# An antibody Fv against acetone carboxylase

The starting design is an antibody Fv modeled on acetone carboxylase from Actinomycetes, or possibly a single domain of it. Its heavy chain lies across the target's strands, helical surface and neighboring loops, while its light chain meets a loop near the N-terminus.

Target sequence: MSELQCSRAGCRSAASKQVVWRNPRIHSADREKIWLACDEHVEFLHDYLSDRDFPVTVRDGVPS

Starting design: VH: EVQLVESGGGLVQPGGSLRLSCAASGFTFLEYGYHWVRQAPGKGLEWVASIYPELGDTYYADSVKGRFTISADTSKNTAYLQMNSLRAEDTAVYYCARSDGPESFPHLPLKYWGQGTLVTVSS VL: DIQMTQSPSSLSASVGDRVTITCRASQSIGYSLAWYQQKPGKAPKLLIYSADELQSGVPSRFSGSRSGTDFTLTISSLQPEDFATYYCQQEMNFPLTFGQGTKVEIK

In silico complex, binder last:
């Protein structure tokens, strides 16, 4: 099983958080998109989406 | 099968305009980044512009800012490059490329490329 | 802007040779580097992404490595189909930037 890694460009740290988001202009309310994040980069990835007005939350842990 | 097909190249005089198209098929158009990369005869690769339709982001090389506009029409699965105020140094083969998935950027490699379309800007 | 300095600009080699091409980034890019192969009249083809990850369908004689801001593409035993021009590209930040290219020619 592949190691789950942070989505920040250039990062190879293991992910510890999920940045969960969707695009309400295009997809139904039940669509979930996930950017994996390490502790160092979770705020960056969240803010990237939040700054673009996407609904976004942070979920602890990685998908099982 | 993922395919990208460029069109719209040709011969144009300096100061003229052209619009390039990159027709995409075999995947969900909206969820990827689309990029134009050009190569002048006998020269290396130069990135020109990028669009991420879902995110709404556009990016331009300094050499083309204010003259070129990248856009996308999701209903036609097509990305465009509008090139205005063309100069001789814009002469190149223009490639369309797609990055793999919008995981986070700008980290995704250019995995799929079209065949290229030639733009010649000459008096 | 992140500048990519690629060397050498050209090299001559024989089938079976070990070939090494280098790129240096002007600032840290982590592992955000790709290598492309381009043959005359064709679009570039992705070989290596994330500095050292081999793209699917690429022969195992190709490999990539990183030491700080220095990146290396290695062809362990050059084959006739490997005579081409190779480009590195940083994938960290816009503007996306390529190295100048390395032409690998038959000796």
């Amino acid at each position: 099983m592949s190691e789950l890694q942070c989505s920040r460009a250039g990062c190879r740290s293991a992910a510890s958080k999920q940045v969960v988001w969707r695009n309400p202009r295009i997809h139904s309310a039940d669509r979930e998109k996930i950017w994996l994040a390490c502790d160092e980069h979770v705020e960056f990835l969240h803010d990237y989406l939040s700054d673009r007005d996407f609904p976004v939350t942070v979920r602890d842990g990685v998908p099982s | 099968e993922v395919q990208l097909v460029e069109s719209g190249g040709g011969l144009v005089q300096p100061g003229g305009s052209l619009r390039l198209s990159c027709a995409a098929s075999g995947f969900t158009f909206l969820e990827y980044g689309y990029h134009w990369v050009r190569q002048a005869p006998g020269k290396g690769l130069e990135w020109v512009a990028s669009i991420y339709p879902e995110l709404g982001d556009t990016y331009y090389a300094d050499s083309v800012k204010g003259r070129f506009t990248i856009s996308a029409d999701t209903s036609k699965n097509t990305a465009y490059l509008q090139m205005n105020s063309l100069r001789a140094e814009d002469t190149a083969v223009y490639y369309c490329a797609r990055s793999d998935g919008p995981e986070s950027f700008p980290h995704l490699p250019l995995k799929y490329w079209g065949q290229g379309t030639l733009v010649t800007v000459s008096s | 802007d992140i500048q990519m300095t690629q060397s050498p600009s050209s090299l001559s080699a024989s089938v079976g040779d070990r070939v090494t091409i280098t790129c240096r980034a002007s600032q840290s890019i982590g592992y955000s580097l790709a290598w492309y192969q381009q043959k005359p009249g064709k679009a570039p083809k992705l070989l290596i992404y994330s500095a050292d990850e081999l793209q699917s369908g690429v022969p195992s004689r190709f490999s990539g490595s990183r030491s700080g801001t220095d990146f290396t593409l290695t062809i362990s035993s050059l084959q006739p189909e490997d005579f081409a021009t190779y480009y590195c590209q940083q994938e960290m930040n816009f503007p996306l930037t390529f190295g100048q290219g390395t032409k690998v020619e038959i000796k």

Numbering is sequential along each chain. Binder residues are labeled heavy or light, and all others belong to the target. All structures and effects on binding are computed estimates, untested by experiment.

Heavy Glu31 and heavy Glu54 form salt bridges with target Lys33, and heavy Asp57 pairs with Arg52. Heavy Leu55 rests against Trp21 and Phe54, and heavy Phe105 against Tyr48. The light chain covers Ala9, Gly10 and Arg12, the last through a salt bridge from light Asp52.

## The Ser7 to Arg12 loop and its surroundings

The first variant is heavy E31Q + light M92Y. The glutamate pairs with target Lys33, and the methionine lies against Ala9. Together the edits greatly raise predicted affinity, and both are carried forward. Heavy Gln31 gives up the salt bridge, but light Tyr92 packs against Arg8 and Ala9 and hydrogen-bonds to Arg8, including through the backbone. Heavy Glu54 also gains a hydrogen bond to His27. The new hold on Arg8 plausibly outweighs the lost charge pair, though neither edit is tested alone.

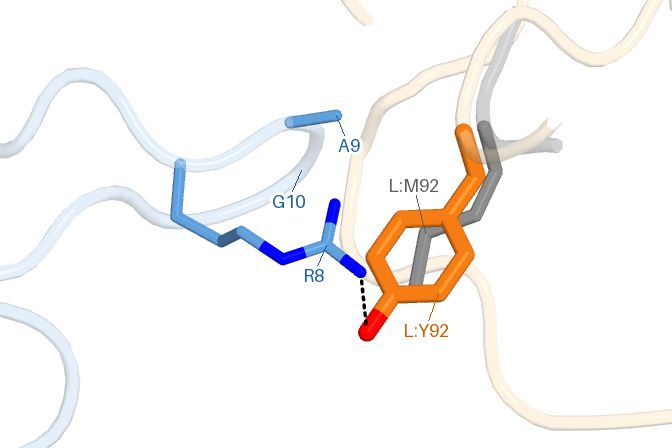
Light M92Y beside target Arg8, Ala9 and Gly10, with the old side chain gray, the new one orange and target residues blue. Dashes in these pictures mark polar contacts in a single prediction; the text follows the consensus of the predictions, so the two can differ.

Heavy S104F replaces a serine that touches target Ser7. This variant is expected to fall short of the best design so far. The phenylalanine finds no lasting partner, which suggests that the site offers a large ring nowhere to settle.

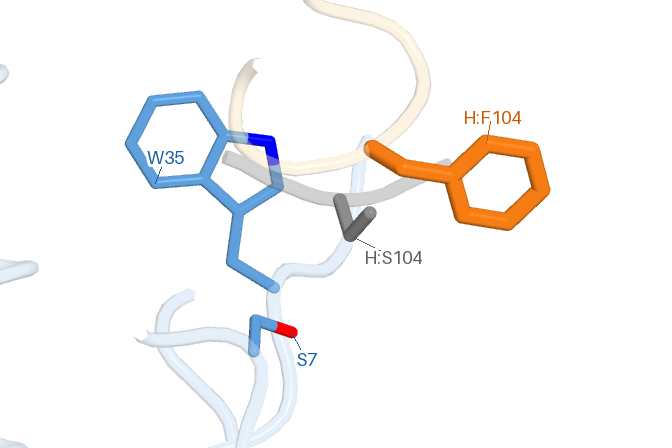
Heavy S104F near target Ser7 and Trp35.

Heavy L108R changes a CDR-H3 leucine with no stable target contact. Predicted affinity rises, and the edit is kept. The arginine also stays off the target, while heavy Phe105 gains contact with Ala9 and heavy Ser104 leaves Ser7. The loop may shift, but direct contacts do not explain the gain.

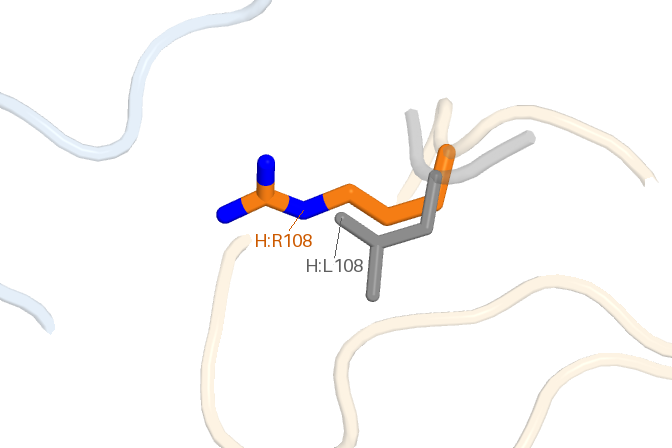
Heavy L108R, with no target residue close enough to draw.

Light I29S + light S32I alters an isoleucine that grazes target Gly10 and a serine now resting on Ala9. The pair is predicted to be highly detrimental to binding. Light Ser29 makes no stable contact, and light Ile32 reaches Ala9 and Gly10. However, light Tyr31 loses its backbone hydrogen bond with Gly10, as does light Tyr92 with Arg8. The branched side chain may push the target loop away, or removing light Ile29 may loosen CDR-L1.

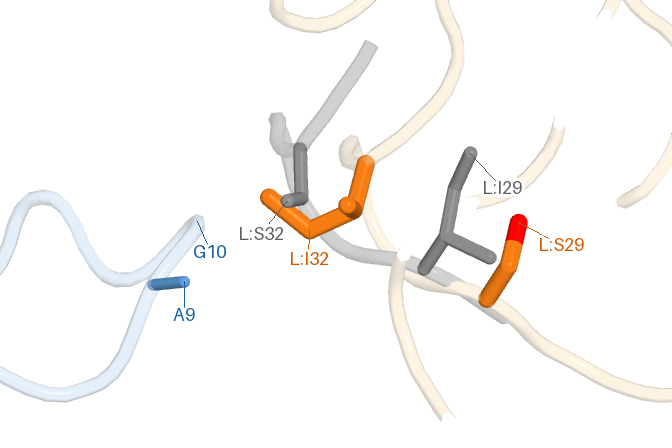
Light I29S + light S32I beside target Ala9 and Gly10.

In heavy L55F + light S32R, the original leucine sits against target Trp21 and Trp35, and the serine against Ala9. Computed affinity is sharply diminished. The variant cannot be placed reliably on the target, so crowding by either larger side chain is only a possible explanation.

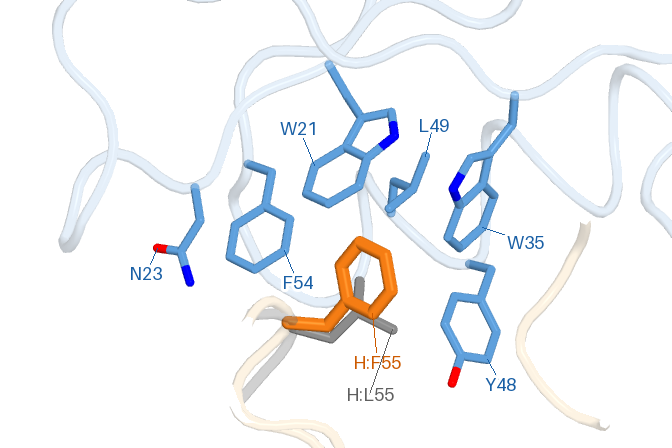
Heavy L55F laid onto the earlier design's pose, among target Trp21, Trp35, Tyr48 and Phe54.

Light Y31T + light Y92F edits the tyrosine that bonds to the Gly10 backbone and leans on Arg12, along with the tyrosine that holds Arg8. The modeled interaction suffers. Light Thr31 still touches Arg12, and light Phe92 still touches Arg8 and Ala9, but their hydrogen bonds to Gly10 and Arg8 are gone. Packing alone seems a poor substitute on this loop.

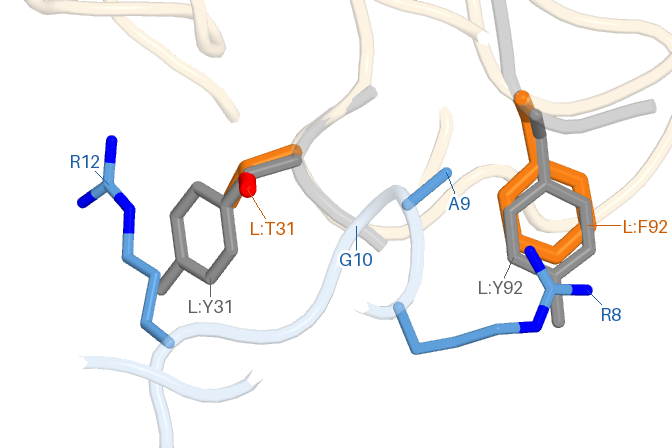
Light Y31T + light Y92F with target Arg8, Ala9, Gly10 and Arg12.

## The aromatic patch and its charged border

Heavy E54T + heavy D57W replaces two acids in CDR-H2. The glutamate pairs with target Lys33, hydrogen-bonds with His27 and Asn23 and touches Ile26, while the aspartate bonds to Tyr48 and pairs with Arg52. These edits lower predicted affinity. Heavy Thr54 keeps only the backbone hydrogen bond with Asn23. Heavy Trp57 spreads over Trp35, Tyr48, Leu49, Arg52 and Phe54, yet this broad packing apparently fails to repay the lost salt bridges and hydrogen bonds.

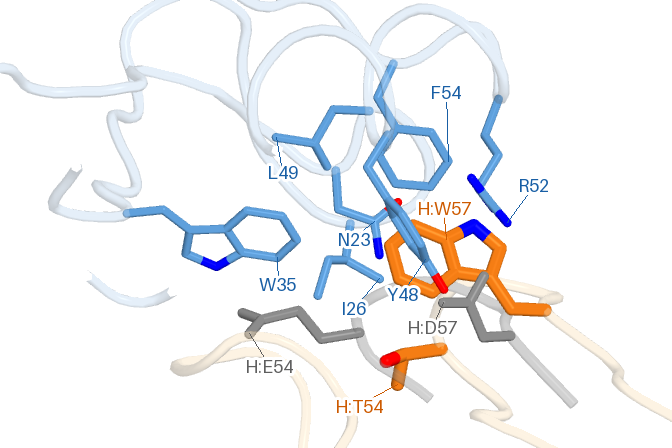
Heavy E54T + heavy D57W with target Asn23, Trp35, Tyr48 and Arg52.

Heavy F105R removes a ring that now nestles among target Ser7, Ala9, Trp35, Phe44, Leu45 and Tyr48. The variant is expected to bind less well than the best design so far. Arginine hydrogen-bonds to Ser7 and still touches Trp35, but loses Ala9 and the helical residues Phe44, Leu45 and Tyr48. A charged tip probably suits this largely nonpolar patch poorly.

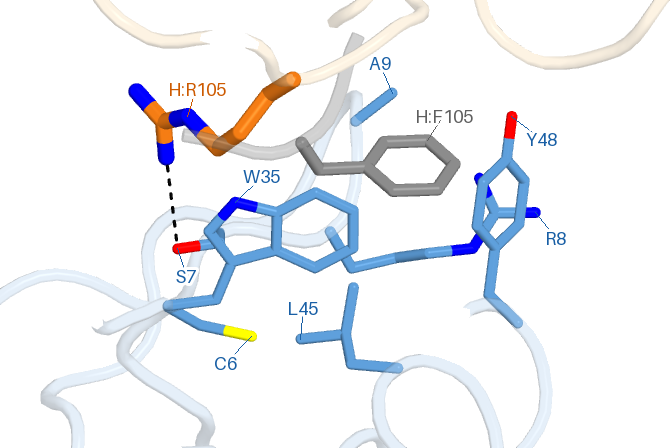
Heavy F105R among target Ser7, Trp35, Leu45 and Tyr48.

Heavy L30K + heavy F105W changes that same ring and a leucine lying on target Ile26. Predicted affinity falls steeply. No dependable bound arrangement emerges. Tryptophan may be too large for the patch, lysine may be a poor partner for Ile26, or both.

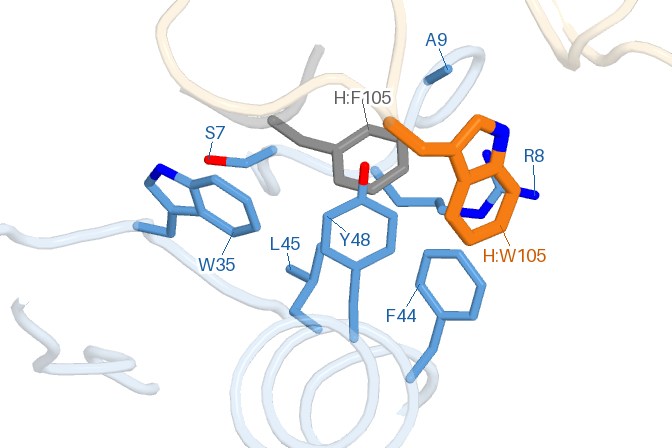
Heavy F105W laid onto the earlier design's pose, near target Trp35, Phe44, Leu45 and Tyr48.

Heavy D100R reverses the charge of a CDR-H3 residue with no persistent target contact. The edit is predicted to be about neutral for binding and is not kept. Arginine likewise finds no partner. Heavy Glu103 loses a salt bridge with Lys33, apparently at little net cost.

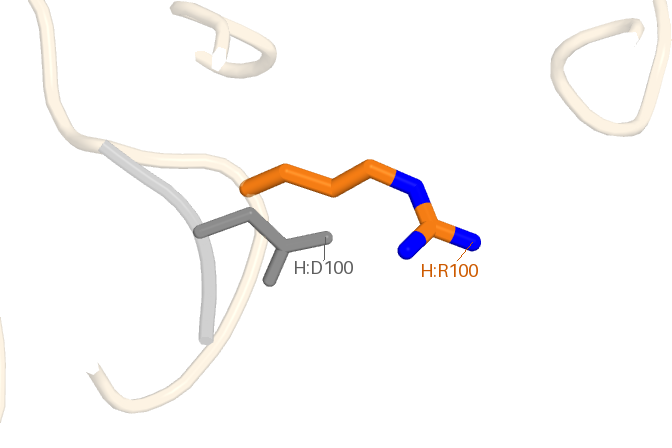
Heavy D100R, with no target residue near enough to show.

Heavy E54N + heavy P106Y replaces the glutamate that engages target Lys33 and His27, and a proline set against Trp35. Computed affinity is greatly diminished, and the binding geometry is uncertain. Asparagine cannot form the salt bridge, and tyrosine adds bulk while removing proline's restraint on the loop. Either could contribute.

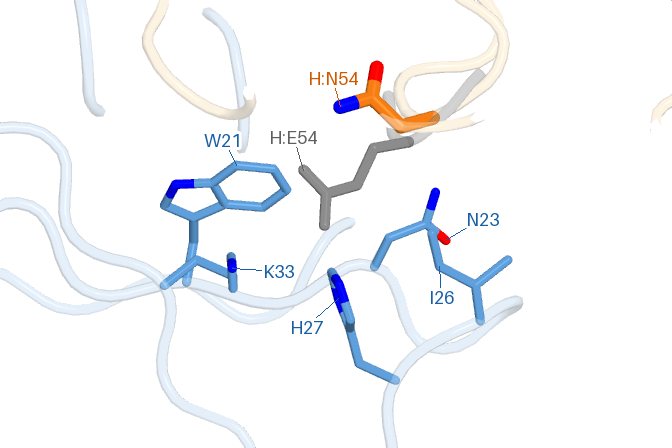
Heavy E54N with target Trp21, Asn23, Ile26, His27 and Lys33.

Heavy L30I + heavy F105M makes nonpolar substitutions for the leucine on target Ile26 and the ring in the aromatic patch. The modeled interaction suffers badly. Heavy Ile30 loses Ile26, and heavy Met105 reaches only Phe44 and Tyr48. The salt bridge from heavy Glu103 to Lys33 also disappears. Shape seems to matter here as well as hydrophobicity.

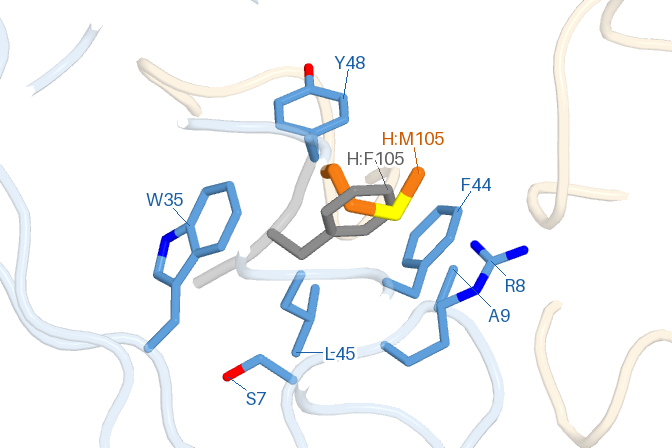
Heavy F105M among target Trp35, Phe44, Leu45 and Tyr48.

## The flanks around Gly10 and Ile26

Heavy L30F + light S32Q enlarges the residues touching target Ile26 and Ala9, respectively. This lowers predicted affinity. Heavy Phe30 keeps Ile26, and light Gln32 touches Ala9 and Gly10, but light Tyr31 and light Tyr92 lose their backbone hydrogen bonds. The same losses accompany light Ile32, which strengthens the inference that bulk here displaces the target loop.

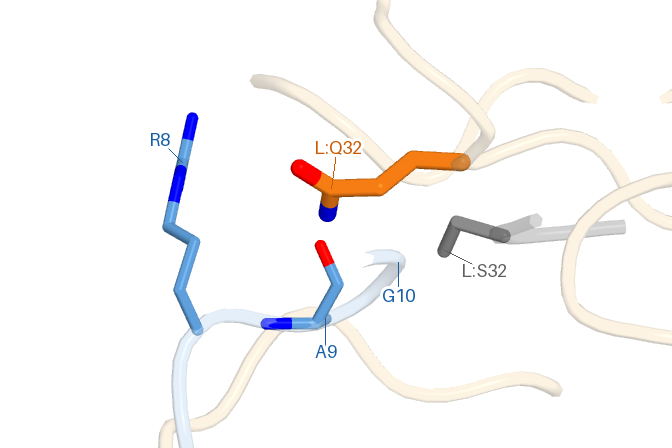
Light S32Q beside target Arg8, Ala9 and Gly10.

Heavy F105G + light Y31D replaces the ring in the aromatic patch and the tyrosine at target Gly10 and Arg12. The variant is expected to fall far short of the best design so far. Its position on the target is unresolved, but glycine has no side chain to fill the patch, and aspartate lacks tyrosine's flat face. Lost packing is a reasonable guess.

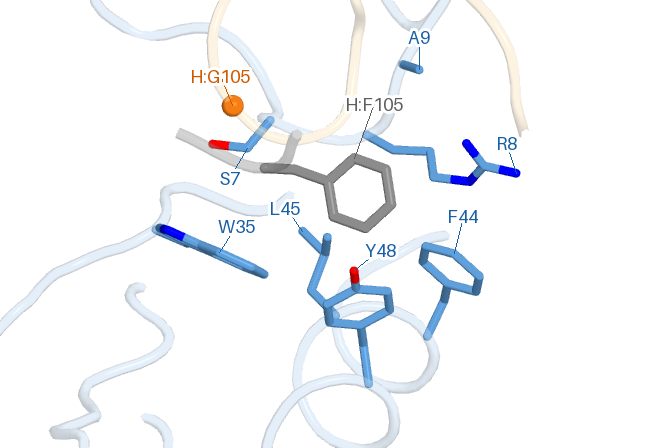
Heavy F105G laid onto the earlier design's pose, facing target Trp35, Phe44, Leu45 and Tyr48.

Heavy Y59T + light S32D changes a tyrosine that hydrogen-bonds to target Tyr48 and Arg52, and the serine on Ala9. Predicted affinity drops sharply, with no trustworthy structure to inspect. Threonine is probably too short to keep those bonds, and aspartate may bring an unpaired charge against the loop.

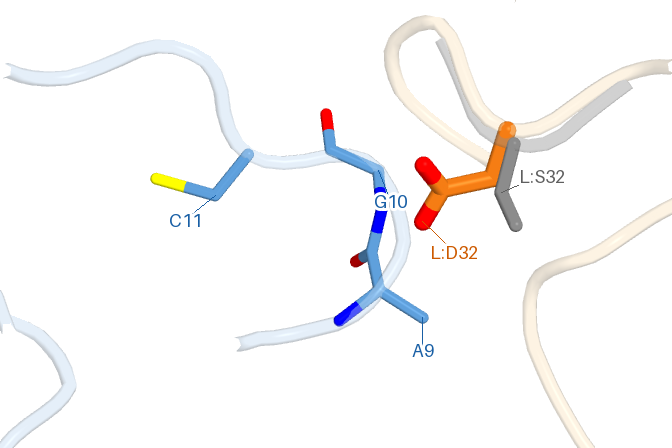
Light S32D laid onto the earlier design's pose, beside target Ala9, Gly10 and Cys11.

Heavy E54R + light S50E edits the glutamate paired with target Lys33 and a serine that makes a backbone hydrogen bond with Arg12. The combination is predicted to be very harmful to binding. The model settles on no clear placement. Repulsion between the new arginine and Lys33 is plausible, though the light-chain edit may share responsibility.

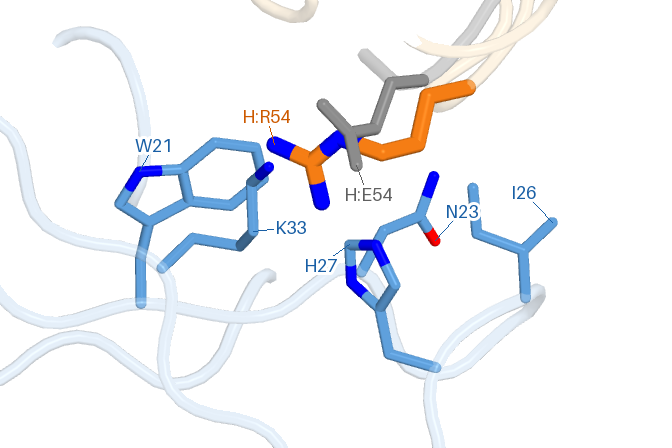
Heavy E54R with target Trp21, Asn23, Ile26, His27 and Lys33.

Heavy Q31H + light Y31D changes a glutamine that only brushes target Lys33, and again the tyrosine at Gly10 and Arg12. Computed affinity is much diminished, and contacts cannot be read reliably. Both variants containing light Y31D fare badly, which casts suspicion on that edit without isolating it.

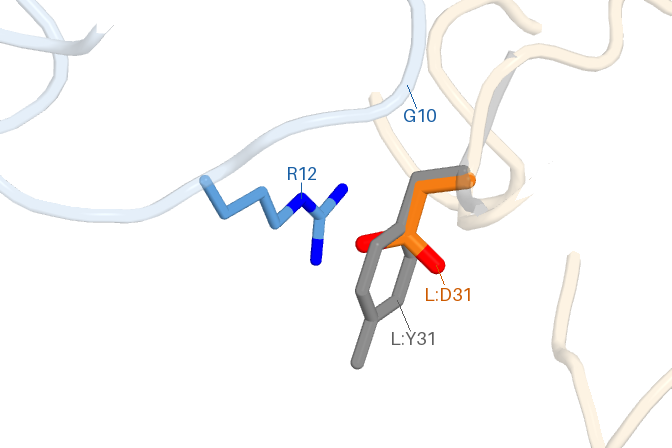
Light Y31D beside target Gly10 and Arg12.

Heavy G56E + light S32A replaces a glycine with no lasting target contact and the serine on Ala9. The modeled interaction benefits, and both edits are kept. Heavy Glu56 forms a salt bridge with Arg25, hydrogen-bonds to Asn23 and lies along Arg25 and Ile26. Light Ala32 stays on Ala9 and light Tyr31 gains packing against Gly10, although heavy Phe105 and heavy His107 leave Ala9. The gain may come from the new charge pair, a closer fit at the light chain, or both.

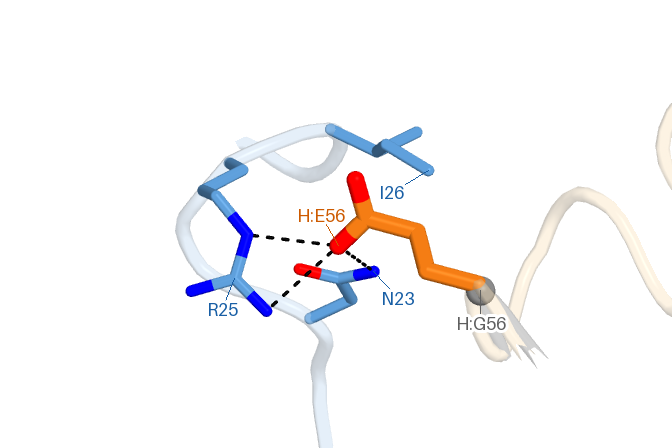
Heavy G56E with target Asn23, Arg25 and Ile26.

## The whole interface

The best design overall combines heavy E31Q + G56E + L108R with light S32A + M92Y. It is predicted to bind far better than the start, with moderate confidence in the modeled interface.

Final design: VH: EVQLVESGGGLVQPGGSLRLSCAASGFTFLQYGYHWVRQAPGKGLEWVASIYPELEDTYYADSVKGRFTISADTSKNTAYLQMNSLRAEDTAVYYCARSDGPESFPHRPLKYWGQGTLVTVSS VL: DIQMTQSPSSLSASVGDRVTITCRASQSIGYALAWYQQKPGKAPKLLIYSADELQSGVPSRFSGSRSGTDFTLTISSLQPEDFATYYCQQEYNFPLTFGQGTKVEIK

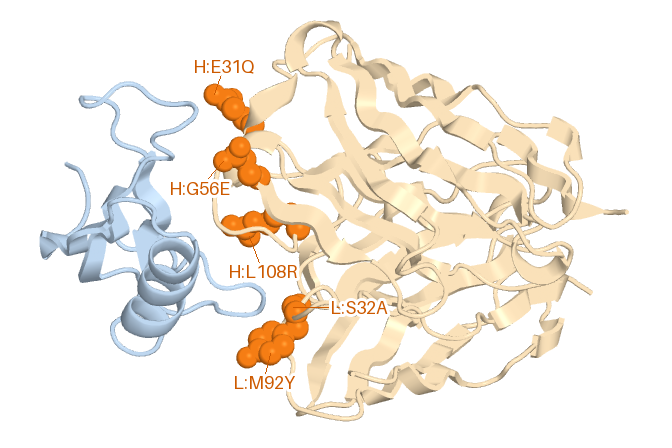
The final complex, with the target pale blue, the binder pale orange and side chains that differ from the start as orange spheres.

On the patch formed by target Trp35, Phe44, Leu45 and Tyr48, the predictions favor phenylalanine at heavy 105, with heavy Leu55 and heavy Pro106 alongside on Trp35. Along the polar border they favor acids: heavy Glu54 for Lys33 and His27, heavy Glu56 for Arg25, and heavy Asp57 for Arg52. Heavy Tyr59 adds hydrogen bonds to Tyr48 and Arg52, and heavy Leu30 covers Ile26. Some salt bridges appear dispensable, notably those from heavy Glu31 and heavy Glu103.

On the Arg8 to Arg12 loop, the predictions favor hydrogen-bonding tyrosines at light 31 and 92, a small residue at light 32, and the acids light Asp52 and light Glu53 facing Arg12. Arginine is also favored at heavy 108, without a direct contact to explain it.

The predictions disfavor replacing heavy Phe105 or putting a large ring at heavy 104. On the weaker evidence of paired edits, they also disfavor bulk or charge at light 32, losing the acid at heavy 54, and trading hydrogen bonds for extra packing.